# Fitting a nanobody to ubiquitin-conjugating enzyme E2 C

This site on ubiquitin-conjugating enzyme E2 C poses a mixed chemical problem. Acidic and basic side chains lie close to aliphatic and aromatic ones, so a binder must bury greasy surface without stranding a charge away from water. All structures and binding effects here are computed; none is measured.

Target sequence: MASQNRDPAAASVAASRKGAEPSGGAARGPVGKRLQQELMTLMMSGDKGISAFPESDNLFKWIGTIHGAAGTVYEDLRYKLSLEFPSGYPYNAPTVKFLTPCYHPNVDTQGNICLDILKDKWSALYDVRTILLSIQSLLGEPNIDSPLNTHAAELWKNPTDTEAGAAPPWW

Starting nanobody: QVQLVESGGGLVQAGDSLRLSCAASGRTSSLSRMGWFRQAPGKERERVASIRISSGRPDYADSVKGRFTISRDNAKRTLYLQMNTLKPEDTAVYYCAALSRDREDYWGQGTQVTVSS

Predicted structure:
């Protein structure tokens, strides 16, 4: 069974060169076909604690769900995210934000996420599955030296002050 | 969807003990955390203790550590707070609270604890 990771440059060039790709046909273009493949892959992967689906019939905006890993302060908590895919996807990273409030060193009050693969280390080889797994990992392994939320980062720096001090402020 | 009812508050002297109870009813299978919060007059509500439903792991505020013990009876769907060596500073309305996996909060009506000299 061949890999579903096709050359995204070839698909993007094909879409760009058509020039006449109407907005009503965007879901059938190379970006839309790529996103349909990613949806199928994610549904078949069986990864625990992550999932995502397009919001309504909009293939370019998805709602993701991540469960906090056992042993972390996020254990058993469910988080929803929005993923918005630009027309230059997969060569441009999607915009990913928490919809559910998340108190975390690398997440701000508006749900913006500081994660390098969403910015300067994005790769066209990454997909929705990679994004969700990376954010799930970030929940348990924050970058406390460059925080968006300094109060949360301080709590992580001093995890042994008390067992109560390890709990997130919203709990 | 979840209802919480506290009991066991009262007036006691410094050094006494009290045990608070919180009966939970409704859709309690969706809960991820339960805990006790308190609010003294003129102060902000603060977390006293919490417990993770899945693991039973408790967490305590520094001010009560070593004096208070949180526990839960799964069969009775009841949360307890054993409060030992009470101090006047522990005087507050104590609230039972629960947090669902989707981070919906549920709160009880509160029970008064008053600790006199």
């Amino acid at each position: 069974m061949a890999s579903q990771n096709r050359d995204p440059a070839a698909a993007s060039v094909a879409a760009s060169r058509k020039g006449a790709e109407p907005s009503g046909g965007a879901a059938r273009g190379p970006v839309g076909k790529r996103l349909q493949q990613e949806l199928m892959t994610l549904m078949m992967s069986g990864d625990k604690g992550i999932s995502a689906f397009p919001e309504s019939d909009n293939l370019f905006k998805w709602i993701g769900t991540i469960h906090g890993a056992a042993g972390t302060v996020y254990e058993d908590l469910r988080y929803k995210l929005s993923l918005e895919f630009p027309s230059g996807y997969p060569y441009n990273a999607p915009t990913v934000k928490f919809l559910t409030p998340c108190y975390h060193p690398n997440v701000d009050t508006q749900g913006n996420i500081c994660l390098d693969i969403l910015k300067d280390k994005w790769s066209a080889l990454y997909d929705v599955r990679t994004i969700l797994l990376s954010i799930q990992s970030l929940l348990g392994e924050p970058n406390i030296d460059s925080p968006l939320n300094t109060h949360a980062a301080e709590l992580w720096k001093n995890p042994t002050d008390t067992e109560a001090g390890a709990a997130p402020p919203w709990w | 969807q979840v209802q919480l009812v506290e009991s066991g508050g009262g007036l006691v002297q410094a050094g006494d003990s009290l045990r608070l109870s919180c009966a939970a009813s409704g859709r309690t299978s969706s809960l991820s955390r339960m805990g006790w919060f308190r609010q003294a007059p003129g102060k902000e509500r603060e977390r006293v203790a919490s417990i993770r439903i899945s693991s039973g792991r408790p967490d305590y505020a520094d001010s009560v550590k070593g004096r208070f013990t949180i526990s839960r009876d799964n069969a009775k769907r009841t949360l307890y707070l054993q409060m030992n060596t009470l101090k006047p500073e522990d005087t507050a309305v104590y609230y039972c609270a629960a947090l669902s996996r989707d981070r919906e909060d549920y709160w009880g009506q509160g029970t008064q604890v008053t600790v006199s000299s």

Residues are numbered sequentially along each chain, not by an antibody scheme. Every swap is in the binder, and each mutant is built on the best design so far, called the working design.

## 1. Ser50Met, Pro58Leu and Asp102Asn

The predicted verdict on this mutant is strongly destabilizing for binding. In CDR2, Ser50 lies against the target's Trp171, while Pro58 has no lasting contact. Asp102 in CDR3 forms a salt bridge with the target's Arg78, which neutral asparagine cannot do. The mutant has no reliable pose, so lost charge and crowding by methionine are only possible causes.

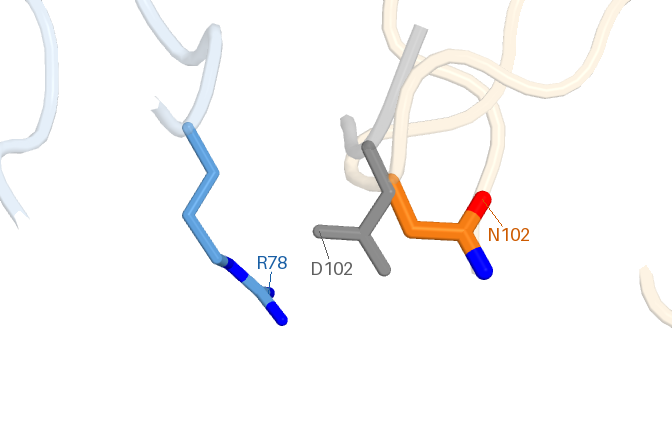
Asp102Asn near the target's Arg78, overlaid on the earlier pose, with the old side chain gray, the new one orange and target residues blue. Only one of the repeated predictions is pictured each time, with dashes for its possible hydrogen bonds; a bond that most other predictions lack is treated as absent in the text.

## 2. Ser32Thr, Ser54Arg and Arg103Leu

Computed against the working design, these swaps are positive for binding and are kept. In CDR2, Ser54's hydrogen bonds to the target's Glu75 and Asp76 become salt bridges from arginine. In CDR1, Thr32 rests against Asp76, which serine only grazed.

Leu103 in CDR3 gives up arginine's hydrogen bonds to the target backbone, but keeps its packing with the target's Leu77, Tyr79 and Thr100 and adds Pro168. Charge now faces acids and a greasy side chain faces a largely nonpolar patch, though the contributions cannot be separated.

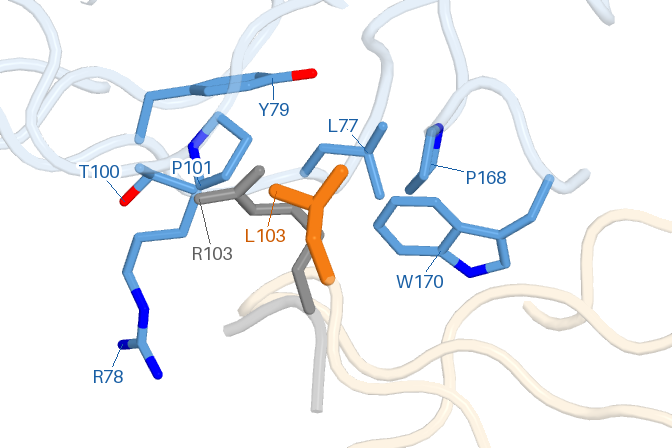
Arg103Leu among the target's Leu77, Tyr79, Thr100 and Pro168.

## 3. Met34Arg, Ser50Glu and Leu99Tyr

This trio is flagged for a predicted affinity loss. Met34 in CDR1 brushes the target's Trp171, Ser50 lies against it, and Leu99 in CDR3 touches both it and Pro168. The mutant binds in a different modelled pose, where none of the replacements holds a contact. New charges and extra bulk may suit the tryptophan's surroundings poorly.

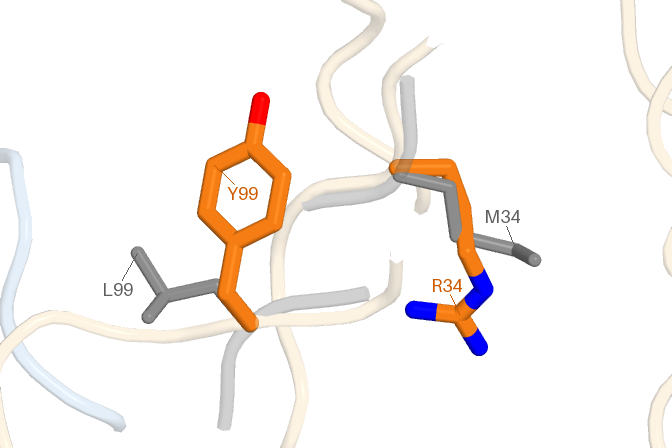
Leu99Tyr and Met34Arg, with the old binder overlaid on the new pose and no target residue near enough to draw.

## 4. Ser100Arg and Leu103Trp

The predicted verdict is heavily destabilizing, and no dependable pose emerges. The binder's Ser100 only skims the target's Leu77, whereas Leu103 is nestled against Leu77 and Tyr79. Both swaps add bulk to CDR3, and a rigid indole may not fit where leucine does.

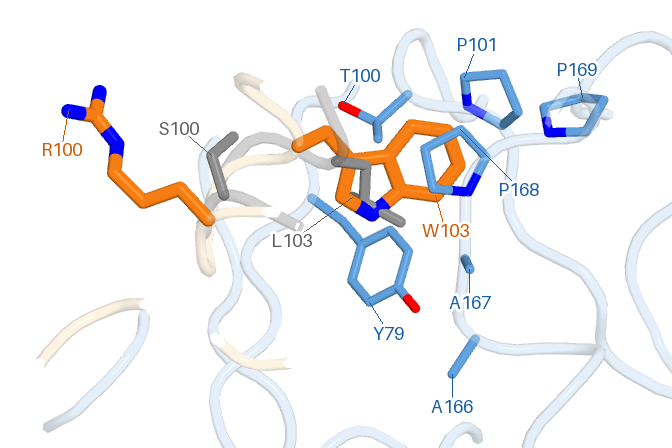
Leu103Trp and Ser100Arg with the target's Tyr79, Thr100, Pro101 and Pro168.

## 5. Thr32Gln, Arg101Lys and Asp105Thr

The computed outcome is positive for binding, and this mutant becomes the working design. Gln32 trades contact with the target's Asp76 for a hydrogen bond to the Glu75 backbone and packing with Leu77, both of which the binder's Arg33 loses. In CDR3, Lys101 keeps the backbone-to-backbone hydrogen bond with the target's Arg78 and also touches Asp76.

Asp105 leaned on the target's Trp170; Thr105 hydrogen-bonds to Trp170 and Trp171 and rests against the latter. A neutral hydroxyl plausibly suits this aromatic corner better than a carboxylate, but any of the swaps could drive the gain.

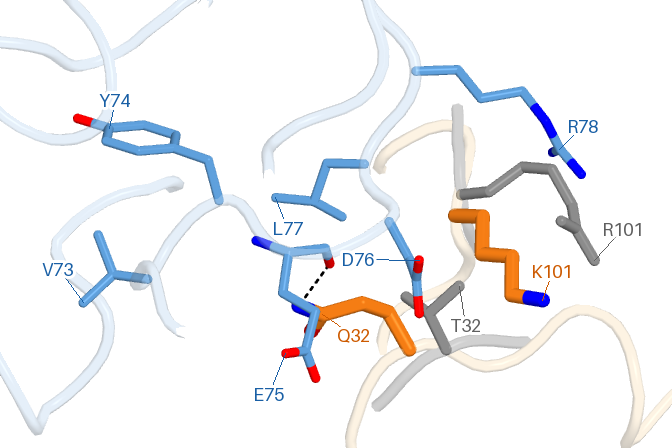
Arg101Lys and Thr32Gln along the target's Glu75, Asp76, Leu77 and Arg78.

## 6. Ser50Ala, Arg54Met and Arg57Pro

These swaps raise a flag for a large predicted affinity loss. The working design's Arg54 pairs with the target's Glu75 and Asp76, and Arg57, also in CDR2, pairs with Glu163. Neither replacement can form a salt bridge, and alanine removes a hydroxyl beside the target's Trp171. No trustworthy pose remains to show which loss matters.

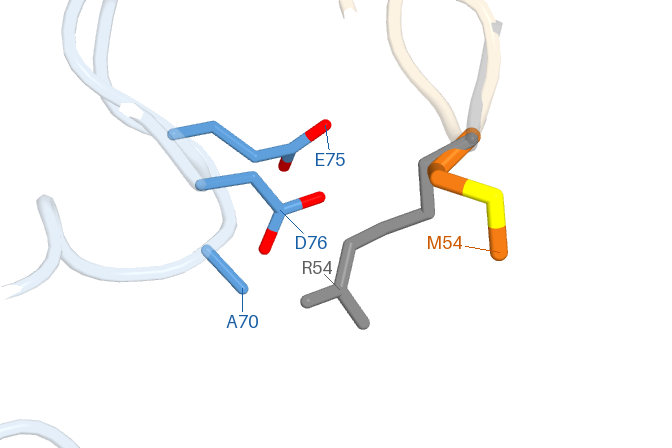
Arg54Met near the target's Glu75 and Asp76, overlaid on the earlier pose.

## 7. Arg57Tyr, Ala97Ile and Leu99Gly

This mutant is predicted to be sharply destabilizing for binding, and its placement is uncertain. Tyrosine cannot keep Arg57's salt bridge to the target's Glu163. In CDR3, Ala97 and Leu99 both contact the target's Trp171, so isoleucine may crowd the ring on one side while glycine uncovers it on another.

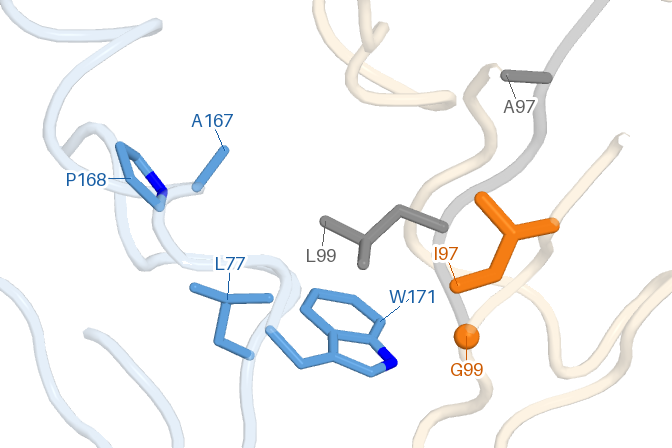
Leu99Gly and Ala97Ile with the target's Leu77, Pro168 and Trp171.

## 8. Gly35Asn and Asp59Leu

Against the working design, the computed result is strongly negative, with no settled pose. Gly35 in CDR1 hardly meets the target's Trp171, and Asp59 in CDR2 only grazes Thr160 and Glu163. Such faint contacts do not explain the result, although glycine may leave room that asparagine would fill.

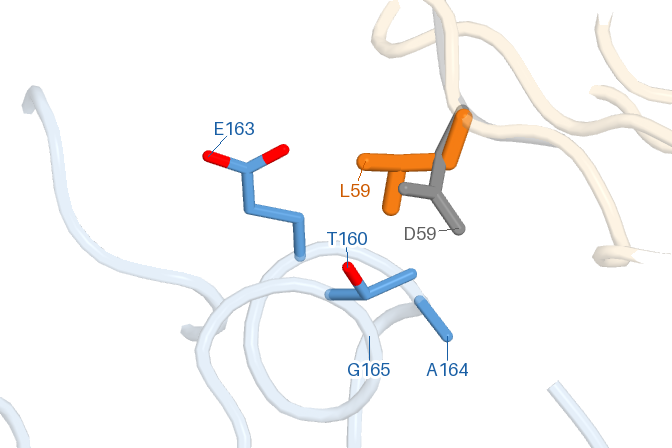
Asp59Leu near the target's Thr160 and Glu163, overlaid on the earlier pose.

## 9. Arg54Ala, Ala97Gly and Lys101Tyr

The flag here is a steep predicted drop in affinity. Alanine cannot make Arg54's salt bridges, glycine removes the methyl that meets the target's Trp171, and tyrosine puts a ring where Lys101 runs along the target's Asp76 and Arg78. The mutant cannot be placed reliably, so each remains a suspect.

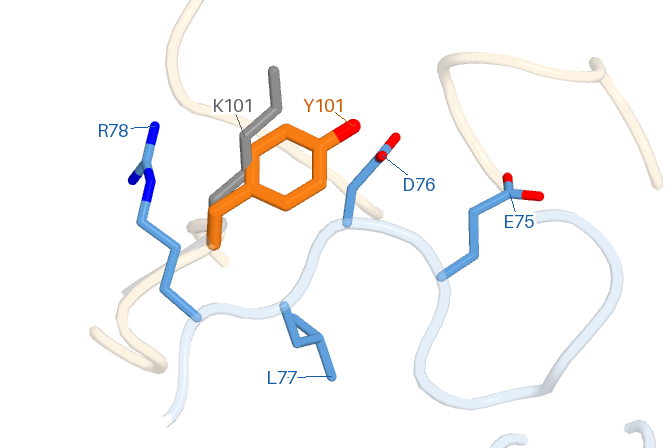
Lys101Tyr beside the target's Asp76 and Arg78, overlaid on the earlier pose.

## 10. Gly35Arg, Arg57Gly and Leu103Phe

The predicted verdict is severely destabilizing, again without a credible pose. Arginine brings bulk and charge near the target's Trp171, and Gly57 forfeits the salt bridge to Glu163. Phenylalanine is greasy like Leu103, but its flat ring may fit less well against the target's Leu77 and Tyr79.

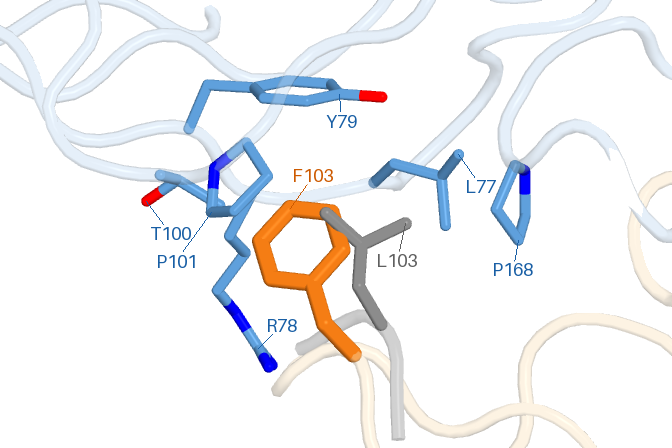
Leu103Phe by the target's Leu77 and Tyr79, overlaid on the earlier pose.

## 11. Leu103Val and Glu104Asp

The computed outcome is positive for binding, and both swaps are carried forward. Val103 keeps the target's Leu77 and Tyr79 and regains Thr100, which leucine no longer reached. Neither acid at binder position 104 holds a target contact.

The pose shifts: the binder's Arg33 recovers its contacts with the Glu75 backbone and Leu77, while Gln32 leaves them for Asp76. A shorter side chain at 103 may let CDR3 settle more closely, though Asp104 could also reshape the loop.

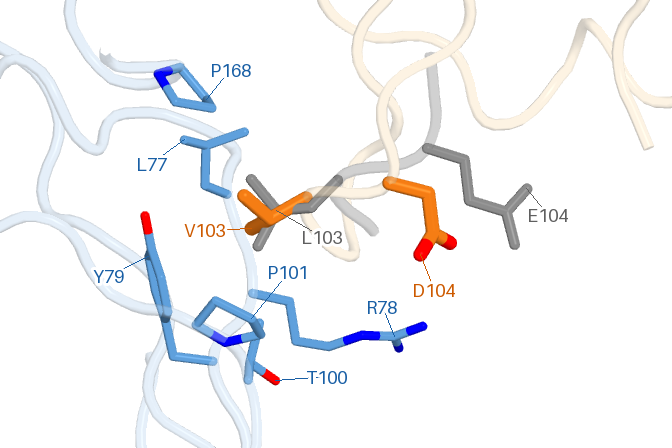
Leu103Val and Glu104Asp with the target's Leu77, Tyr79 and Thr100.

## 12. Arg52Ser, Leu99Gly and Val103Pro

This combination is flagged for a major predicted affinity loss, and no firm pose is found. Serine cannot replace the salt bridge from Arg52 in CDR2 to the target's Glu75. Glycine removes the side chain spanning the target's Leu77, Pro168 and Trp171, and proline constrains the backbone where valine fits against Tyr79.

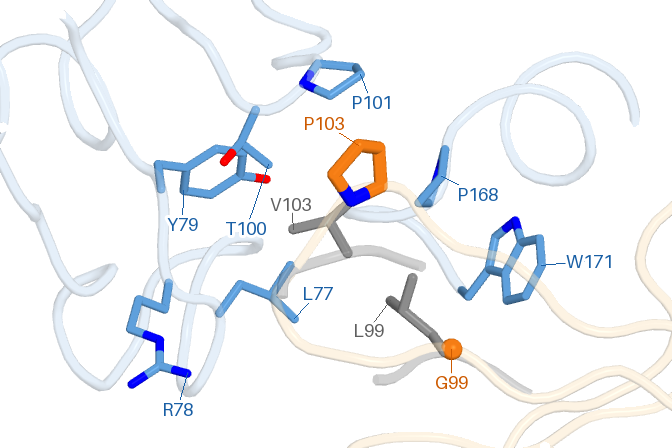
Val103Pro and Leu99Gly near the target's Leu77, Tyr79, Pro168 and Trp171, overlaid on the earlier pose.

## 13. Arg52Ile and Ala98Lys

The predicted verdict is strongly destabilizing for binding. Isoleucine offers the target's Glu75 no charged partner, and lysine puts a long cation in CDR3 where Ala98 just brushes Trp171. With the pose unresolved, either could be responsible.

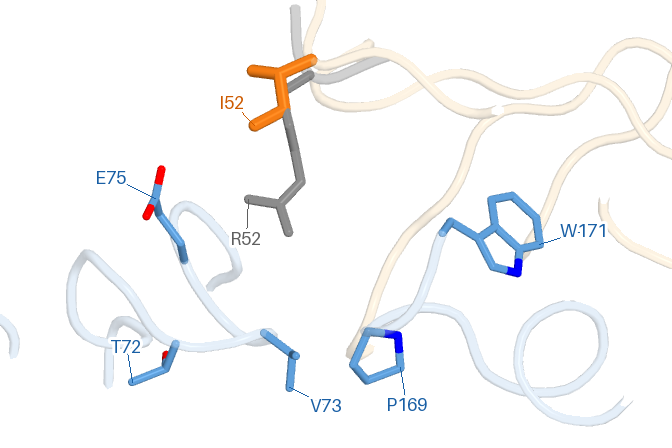
Arg52Ile near the target's Val73 and Glu75, overlaid on the earlier pose.

## 14. Arg54Phe and Lys101Arg

Computed against the working design, this pair is strongly negative for binding. The pose shifts, and Phe54 holds no contact where arginine formed a salt bridge with the target's Asp76. Arg101 makes the same contacts with the target's Arg78 as lysine does. That casts suspicion on position 54, although neither swap is tested alone.

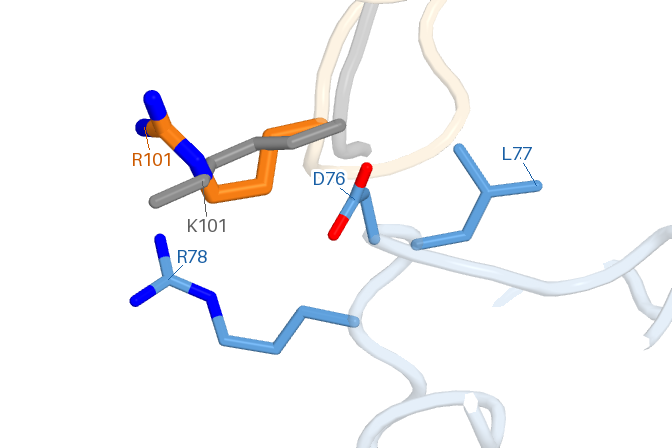
Lys101Arg beside the target's Asp76, Leu77 and Arg78.

## 15. Arg52Pro and Ser100Arg

These swaps draw a flag for a large predicted affinity loss, with no convincing pose. Proline removes the salt bridge to the target's Glu75 and may distort CDR2. Arginine adds bulk and charge where the binder's Ser100 skims the target's Leu77. Every mutant lacking Arg52 fares badly, but each carries other swaps too.

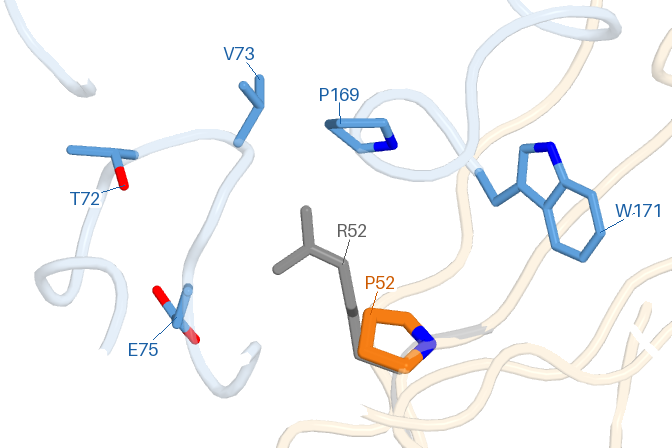
Arg52Pro near the target's Val73 and Glu75, overlaid on the earlier pose.

## 16. Leu99Gly and Lys101Ala

The predicted verdict is heavily destabilizing. Gly99 only grazes the target's Trp171, losing leucine's hold on Leu77 and Pro168. In the shifted pose, Ala101 hydrogen-bonds through its backbone to the target's Thr100 instead of Arg78, and the framework's Trp107 leaves Trp171. Trimming both side chains appears to unseat CDR3.

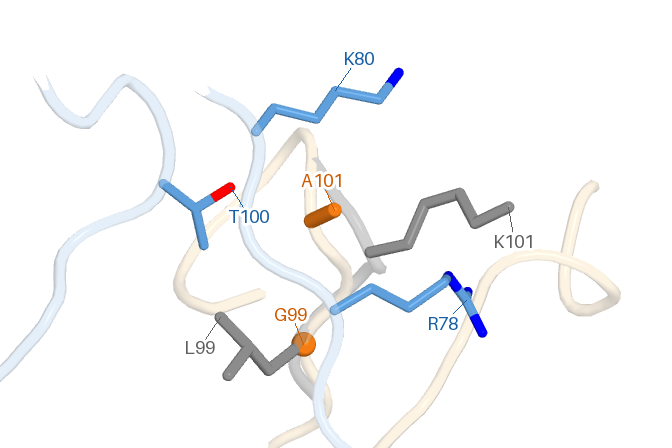
Lys101Ala and Leu99Gly near the target's Arg78, Lys80 and Thr100, with the old binder overlaid on the new pose.

## What this target wants

The best design is mutant 11, which carries Ser32Gln, Ser54Arg, Arg101Lys, Arg103Val, Glu104Asp and Asp105Thr relative to the start. It is predicted to bind far better than the starting nanobody, with a confidently modelled interface.

Final sequence: QVQLVESGGGLVQAGDSLRLSCAASGRTSSLQRMGWFRQAPGKERERVASIRIRSGRPDYADSVKGRFTISRDNAKRTLYLQMNTLKPEDTAVYYCAALSKDVDTYWGQGTQVTVSS

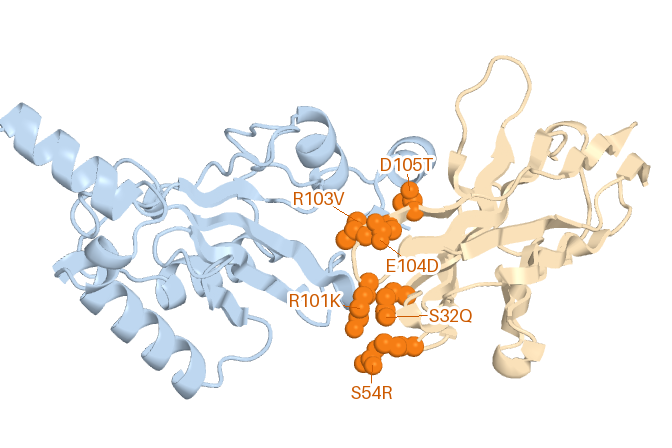
The final complex, with the target pale blue, the binder pale orange and side chains that differ from the start as orange spheres.

The predictions favor a close, uncharged lining around the target's Trp171: small Ser50 and Ala97, aliphatic Leu99, neutral Thr105 and the framework aromatics Phe37 and Trp107. The binder's Arg33 also lies against this ring while hydrogen-bonding to the target backbone.

They also favor matched charges, with binder arginines at 52 and 54 facing the target's Glu75 and Asp76, and the binder's Asp102 facing Arg78. Position 101 suits a long side chain, lysine or arginine, with its backbone bonded to Arg78. Position 103 suits a compact aliphatic residue against the target's Leu77 and Tyr79.

The predictions disfavor mutants with aromatics at 103, glycine at 99, added bulk at 35, 50, 97, 98 or 100, or lost arginines at 52, 54 or 57. Because the swaps come in groups, these are patterns across mutants rather than proven effects of single residues.